# Recognizing the helix and strands of a DciA family protein

A surface that mixes greasy side chains with histidines and positive charges poses a double problem: a binder must cover the nonpolar parts while offering partners to the polar groups it takes away from water. The surface here belongs to a DciA (Dna[CI] antecedent) family protein from Candidatus Erwinia haradaeae, represented by a partial sequence. The binder is a helical minibinder of 88 residues.

Target sequence: MRDHQPQLAQSFLEKAQKKSILQYIYQRITILNEVRLLSYKVIPESLHPWYNIANIHQNTLILNAANANYLMCLHYEKSNLLKTLQEKLLPSLKFIHIRIDPTITTQAAKITQDHHDRFYIDSE

Starting binder: PSEEEILLAIEDNLYDQINELDVISDPYYDRIFELMAEIKSGKGKNKKELQKEIKELKKKIAVIEKIQKVLQEKIDVVKEEIAKVRNQ

A target helix presents a patch formed by Leu71, Met72, His75 and Tyr76, with Lys78 beside it. The target's strands contribute Asn55, His57, Thr60, Ile62, Phe95, His97 and Arg99. The binder's first helix spans both regions, and its second meets the strands.

All structures and binding effects described here are computed, and would need confirming by experiment. Each trial mutates the best design so far, called the reference, and is compared with it.

## The helical patch and the neighbouring strands

The first trial changes binder Asp26 to Tyr and Tyr29 to Ser. In the starting design, Asp26 forms a salt bridge with target Lys78, while Tyr29 lies against target Leu71, Met72 and His75. The pair is predicted to diminish binding sharply, and the variant has no reliable bound position. Losing either the charge or the ring over the patch could account for this.

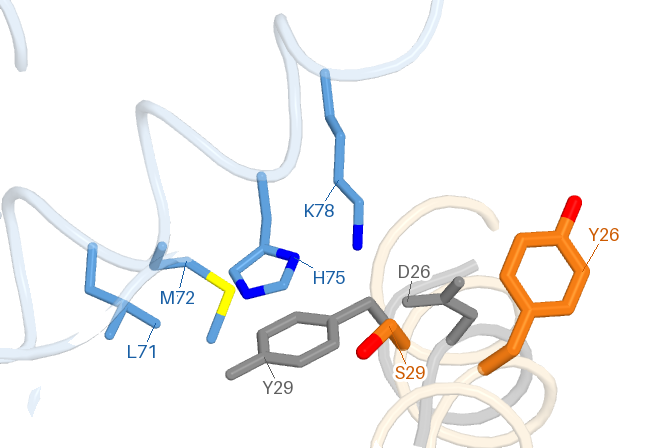
Asp26 to Tyr and Tyr29 to Ser are overlaid on the reference pose, with old side chains gray, new ones orange, and target Leu71, Met72, His75 and Lys78 blue. These views use one predicted model apiece and draw its polar contacts as dashes; the description keeps to bonds found in a majority of the models.

The second trial moves to the binder's second helix and shortens Gln68, which rests on target His97, to Asn. The modelled interaction gets weaker, and the binder's placement becomes uncertain. Asparagine keeps the amide but has one methylene fewer, so it may fall short of the histidine.

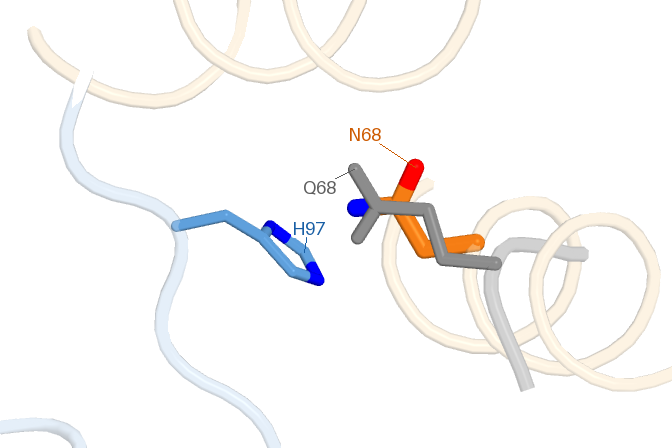
Binder Gln68 to Asn is shown beside target His97.

In the third trial, the same contact with target His97 is altered by changing binder Gln68 to Tyr. This is predicted to diminish binding greatly. No dependable pose emerges, but a plausible reading is that a rigid, bulky ring does not fit where the flexible glutamine does.

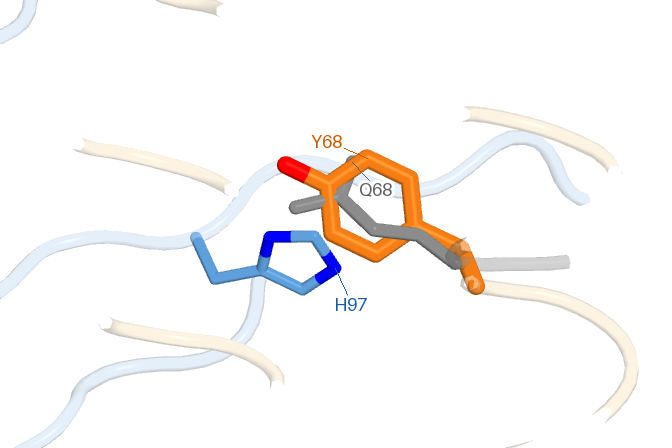
Binder Gln68 to Tyr appears with target His97.

The fourth trial combines Asp22 to Asn with Phe33 to Met on the binder's first helix. Asp22 touches and hydrogen-bonds to target His97, and Phe33 contacts target Met72, His75, Tyr76 and Phe119. The modelled interaction gets much weaker, leaving no trustworthy contacts to inspect. A neutral amide generally accepts hydrogen bonds less strongly than a carboxylate, and methionine lacks a flat aromatic face, so either mutation may be costly.

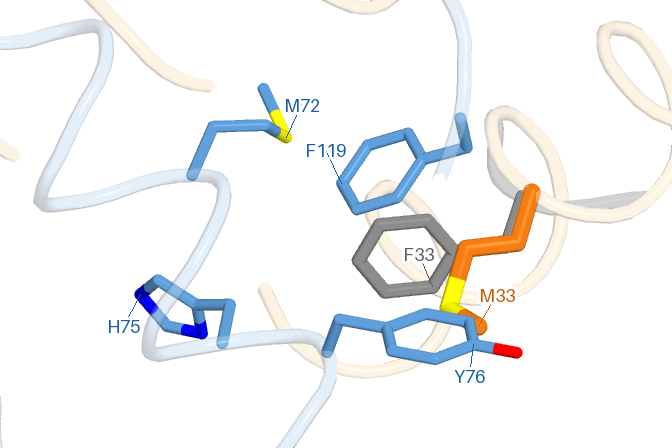
Phe33 to Met is overlaid on the reference pose among target Met72, His75, Tyr76 and Phe119.

Binder Glu11 leans on target His57, and binder Ile32 on target Met72. The fifth trial changes Glu11 to Tyr and Ile32 to Val, which together are predicted to diminish binding substantially. The variant cannot be placed with confidence. The ring may crowd the histidine, or the smaller valine may lose touch with the methionine.

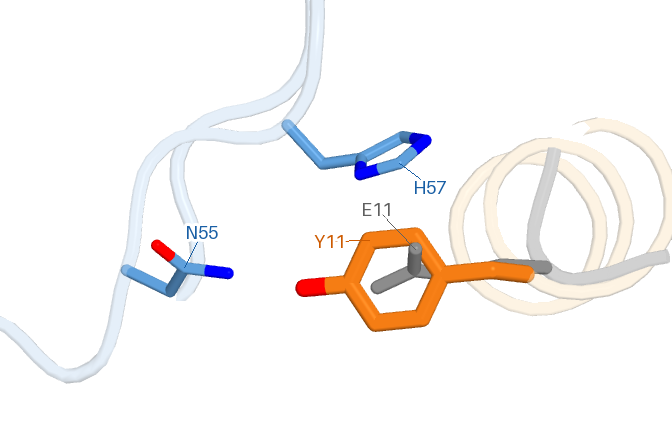
Glu11 to Tyr is laid onto the reference pose near target Asn55 and His57.

The sixth trial changes binder Tyr29 to Phe and Glu81 to Leu. The tyrosine covers target Leu71, Met72 and His75, whereas Glu81, on the second helix, makes no consistent target contact. The modelled interaction gets stronger, and both mutations pass into a new reference. Phe29 covers the same residues, and Leu81 still has no steady partner, so the contacts do not explain the gain. Shedding a hydroxyl may suit the largely nonpolar patch, or leucine may stabilize the binder's own helix.

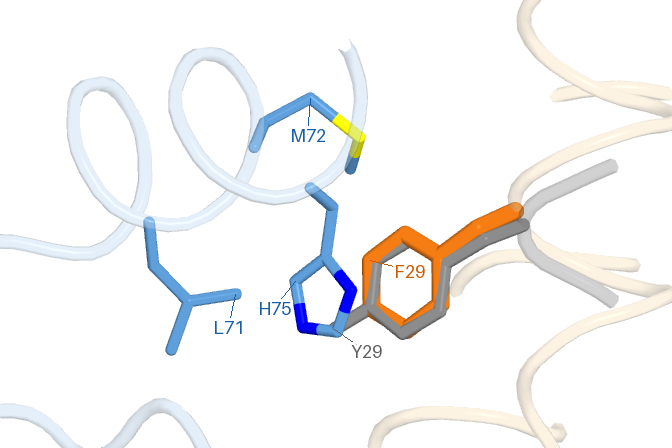
Binder Tyr29 to Phe is shown against target Leu71, Met72 and His75.

In the seventh trial, binder Asp26 to Glu lengthens the partner of target Lys78, and Phe29 to Leu replaces the ring on the helical patch. The combination is predicted to diminish binding steeply, and no convincing pose remains. Charge and hydrophobicity are both conserved, which suggests that reach or shape matters at one or both positions.

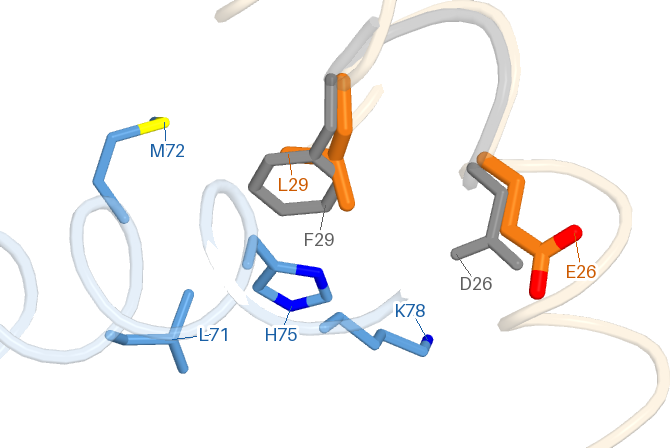
Phe29 to Leu and Asp26 to Glu are overlaid on the reference pose with target Leu71, Met72, His75 and Lys78.

## Around target His97 and Arg99

The eighth trial changes binder Gln68 to Met, replacing the amide next to target His97 with a nonpolar side chain of similar length. Here the modelled interaction gets weaker. Met68 still lies against the histidine, so no lost contact explains the result. Taken with the asparagine and tyrosine variants, it hints that glutamine's combination of length, flexibility and polarity suits this position.

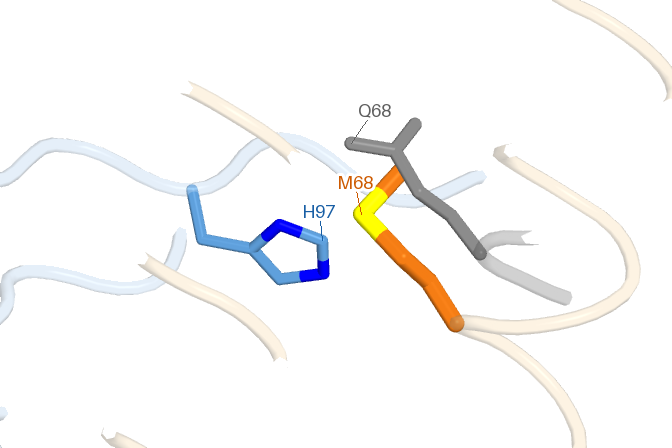
Binder Gln68 to Met is drawn next to target His97.

The ninth trial pairs binder Ile18 to Leu with Asp26 to Tyr. Ile18 sits against target His97, and Asp26 pairs with target Lys78. These mutations are predicted to diminish binding severely, and the bound arrangement is unresolved. The tyrosine is shared with the first trial, which casts suspicion on the loss of the salt bridge, although leucine's different branching could also contribute.

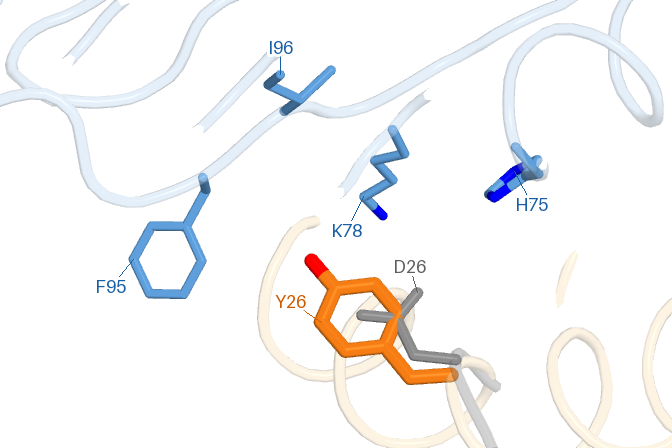
Asp26 to Tyr is superimposed on the reference pose beside target His75, Lys78, Phe95 and Ile96.

For the tenth trial, the binder mutations are Asn19 to Ile and Gln72 to Lys. Asn19 hydrogen-bonds to target Thr60 and touches target Phe95, while Gln72 hydrogen-bonds to target Arg99. The modelled interaction becomes far weaker, with no secure placement. Isoleucine's side chain cannot form a hydrogen bond, and lysine would bring a positive charge close to the arginine. Either is a plausible cause.

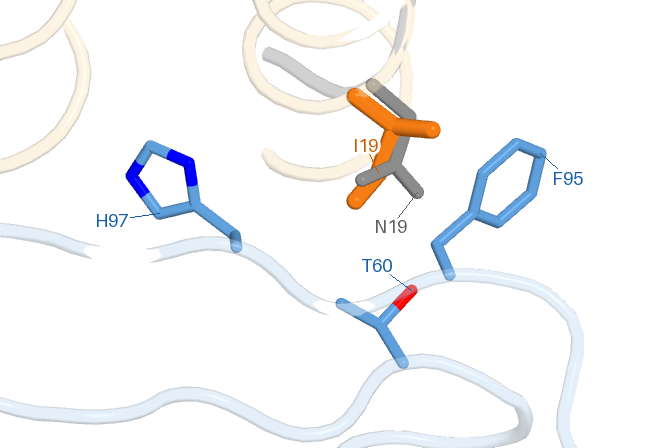
Asn19 to Ile is overlaid on the reference pose with target Thr60, Phe95 and His97.

The eleventh trial changes only binder Gln72, the hydrogen-bond partner of target Arg99, to Asp. This is predicted to boost binding, and the variant becomes the reference. Asp72 now hydrogen-bonds to target His97 while resting against Arg99, and binder Asp76, about a helical turn away, gains a salt bridge with that arginine. The benefit probably comes from this rearranged polar network, in which an unmutated neighbour takes on a new role.

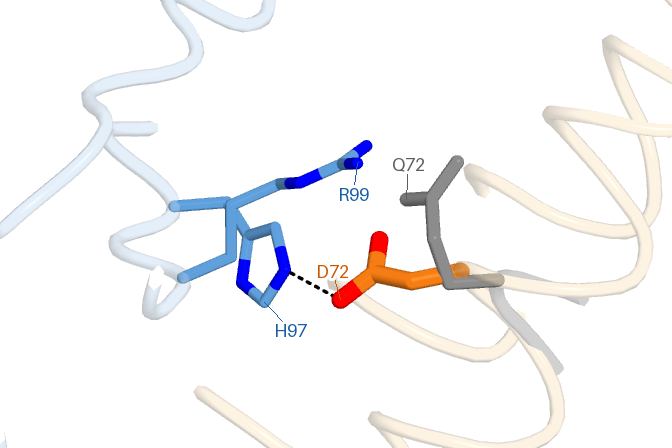
Binder Gln72 to Asp is shown with target His97 and Arg99.

The twelfth trial makes four binder mutations: Asp30 to Ala, Lys52 to Gln, Asp72 to Glu and Lys79 to Glu. Asp30 and Lys52 have no lasting target contact, Asp72 engages target His97 and Arg99, and Lys79 only grazes target Asn55. The modelled interaction gets stronger, and all four are carried forward. Glu72 keeps the aspartate's contacts, Glu79 forms a hydrogen bond to Asn55, and Ala30 and Gln52 remain without steady partners. The new bond and a more negative surface near the arginine may both help, but no single mutation can be credited.

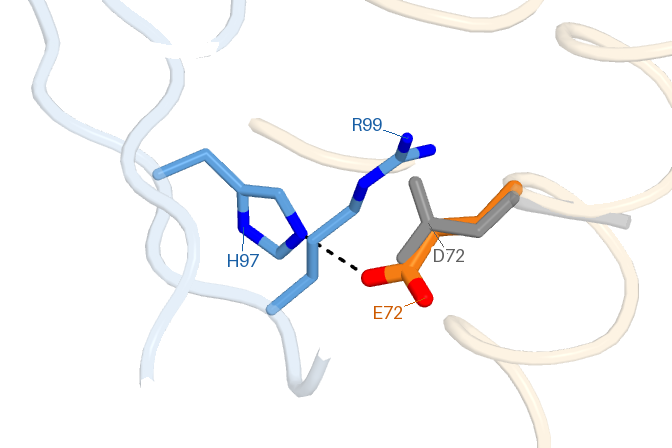
Binder Asp72 to Glu appears beside target His97 and Arg99.

Binder Glu72 to Phe, in the thirteenth trial, replaces the side chain that hydrogen-bonds to target His97 and touches Arg99. Predicted binding is essentially unchanged, so the reference keeps glutamate. Phe72 gives up the hydrogen bond but lies against target Ile62, His97 and Arg99. Broader packing apparently makes up for the lost polar interaction.

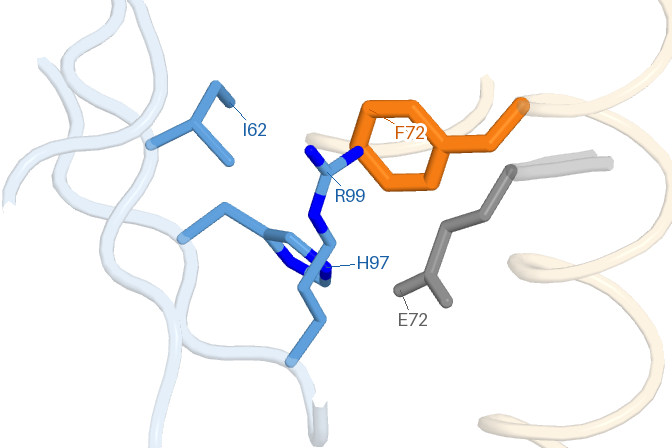
Binder Glu72 to Phe is drawn among target Ile62, His97 and Arg99.

## Across the helical patch and the strand surface

The fourteenth trial changes binder Asp26 to Ser, Phe29 to Met, Asp76 to Asn and Glu79 to Asp. In the reference, Asp26 and Asp76 form salt bridges with target Lys78 and Arg99 respectively, Phe29 covers the helical patch, and Glu79 hydrogen-bonds to target Asn55. The set is predicted to diminish binding heavily and yields no credible pose. Neutralizing the partners of the lysine and arginine is a likely cost, though it cannot be separated from losing the ring or shortening the glutamate.

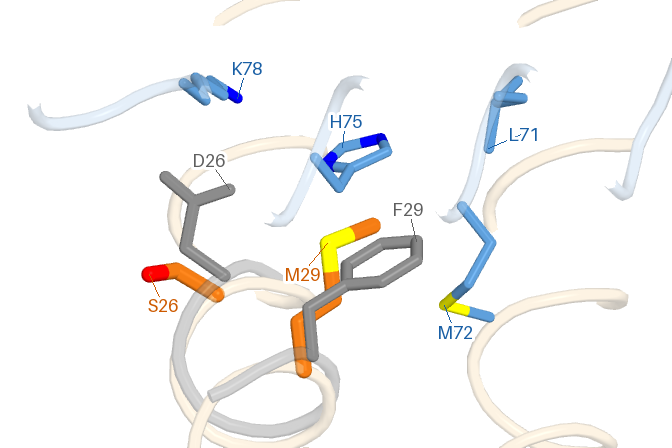
Phe29 to Met and Asp26 to Ser are laid onto the reference pose near target Leu71, Met72, His75 and Lys78.

In the fifteenth trial, binder Phe33 to Gln accompanies Glu72 to Asp. Phe33 nestles against target Met72, His75 and Tyr76, and Glu72 meets target His97 and Arg99. The modelled interaction gets much weaker. Asp72 preserves the glutamate's contacts, but Gln33 reaches only Tyr76. Since aspartate served at position 72 in an earlier reference, reduced coverage of the patch is the likelier cause.

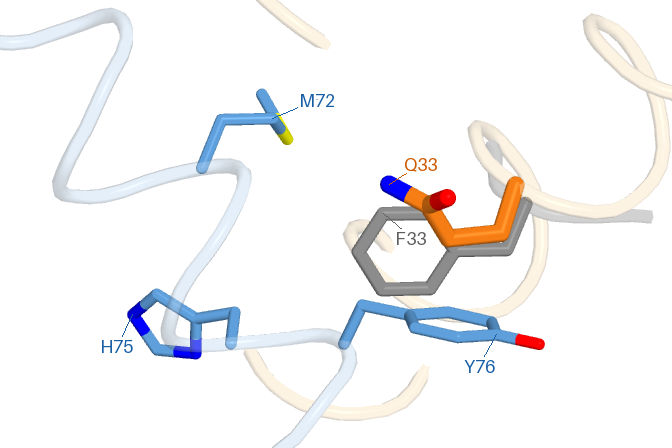
Binder Phe33 to Gln is shown with target Met72, His75 and Tyr76.

The sixteenth trial changes binder Ile32 to Val at the contact with target Met72, and Glu72 to Tyr at the contact with target His97 and Arg99. Together they are predicted to diminish binding by a wide margin. Val32 scarcely reaches the methionine, and Tyr72 touches the histidine and arginine without the hydrogen bond. Binder Glu65 also picks up a contact with target Leu71. Valine featured in the fifth trial too, and phenylalanine is tolerated at position 72, so the shortened side chain is a reasonable suspect. Tyrosine may share the blame, however, as it lacks phenylalanine's contact with target Ile62.

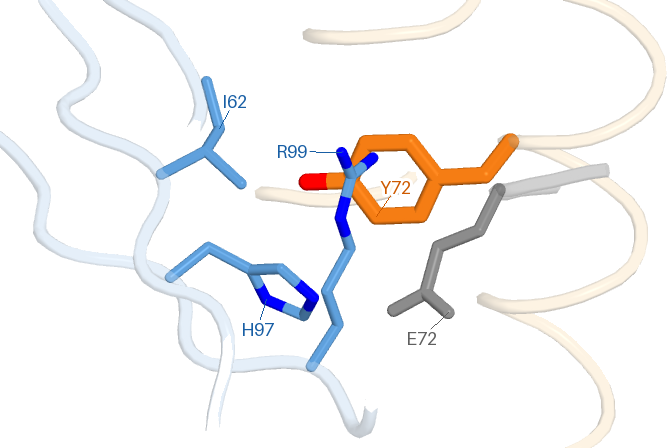
Binder Glu72 to Tyr appears with target Ile62, His97 and Arg99.

Binder Asn19 to Asp and Phe29 to Tyr make up the seventeenth trial. Asn19 hydrogen-bonds to target Thr60 and touches Phe95, while Phe29 covers target Leu71, Met72 and His75. The modelled interaction holds about level, and the reference stands. Asp19 keeps the asparagine's contacts and also packs against Thr60, whereas Tyr29 retains Met72 and His75 but not Leu71. Both mutations may be nearly neutral, or a gain from one may offset a loss from the other.

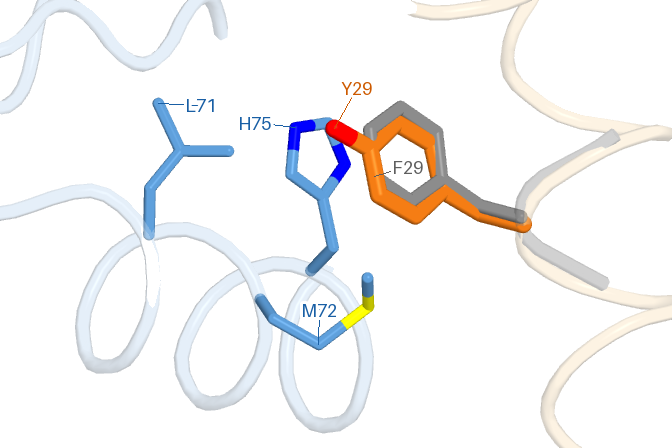
Binder Phe29 to Tyr is drawn against target Leu71, Met72 and His75.

The eighteenth trial changes binder Asp22, which hydrogen-bonds to target His97, to Pro. This is predicted to diminish binding drastically, and the binder's position is no longer well defined. Proline removes the carboxylate and lacks the backbone NH that a helix needs, so it probably both breaks the contact and distorts the first helix.

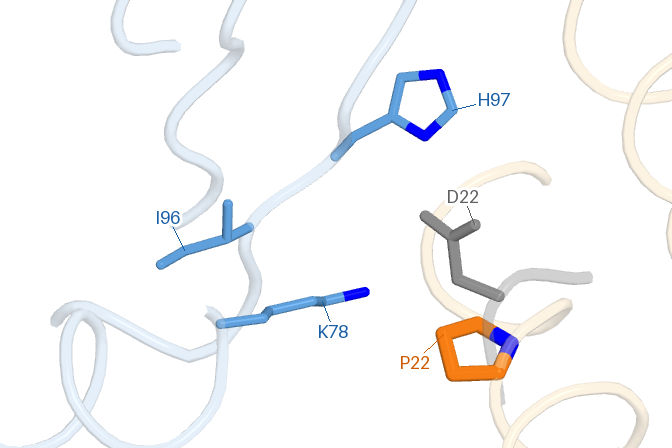
Asp22 to Pro is overlaid on the reference pose beside target Lys78, Ile96 and His97.

## The whole interface

The best design overall is the reference set in the twelfth trial. Relative to the start, it carries Tyr29 to Phe, Asp30 to Ala, Lys52 to Gln, Gln72 to Glu, Lys79 to Glu and Glu81 to Leu. Its modelled interaction is far stronger than the starting design's, and its interface is predicted with confidence.

Final binder: PSEEEILLAIEDNLYDQINELDVISDPYFARIFELMAEIKSGKGKNKKELQQEIKELKKKIAVIEKIQKVLEEKIDVVEELIAKVRNQ

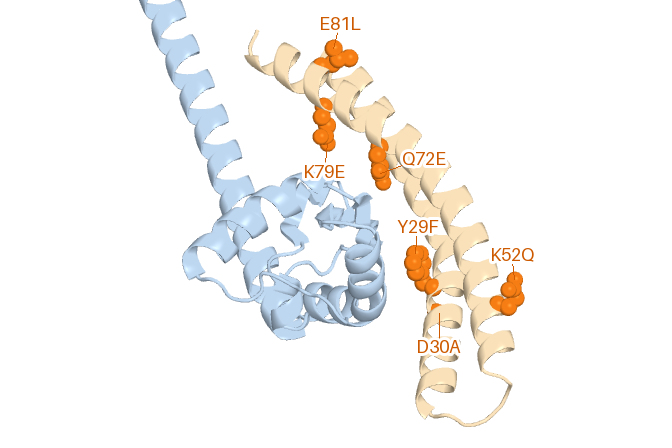
The final complex is shown with the target pale blue, the binder pale orange, and side chains that differ from the start as orange spheres.

Against the target's helix, the predictions favor aromatic rings at binder positions 29 and 33, isoleucine at 32, and aspartate at 26 to pair with target Lys78. Along the strands, the favored design has Asn19 and Asp22 hydrogen-bonding to target Thr60 and His97, with aspartate apparently tolerated at 19. Binder Glu11, Asp12 and Tyr15 gather around target His57, and binder Ile18 rests on His97, though their individual contributions are untested.

On the binder's second helix, the predictions favor acidic side chains at 72, 76 and 79, facing target His97, Arg99 and Asn55. Phenylalanine is a comparable alternative at 72. Glutamine fares better at 68 than any replacement tried, although it is not among the final design's steady contacts.

The predictions disfavor proline at binder position 22 and, on the evidence of combined mutations, lysine at 72, isoleucine at 19, valine at 32, replacement of Asp26, and removal of either ring from the patch. Even substitutions that preserve charge or hydrophobicity deserve caution, because this surface appears to select for length and shape as well.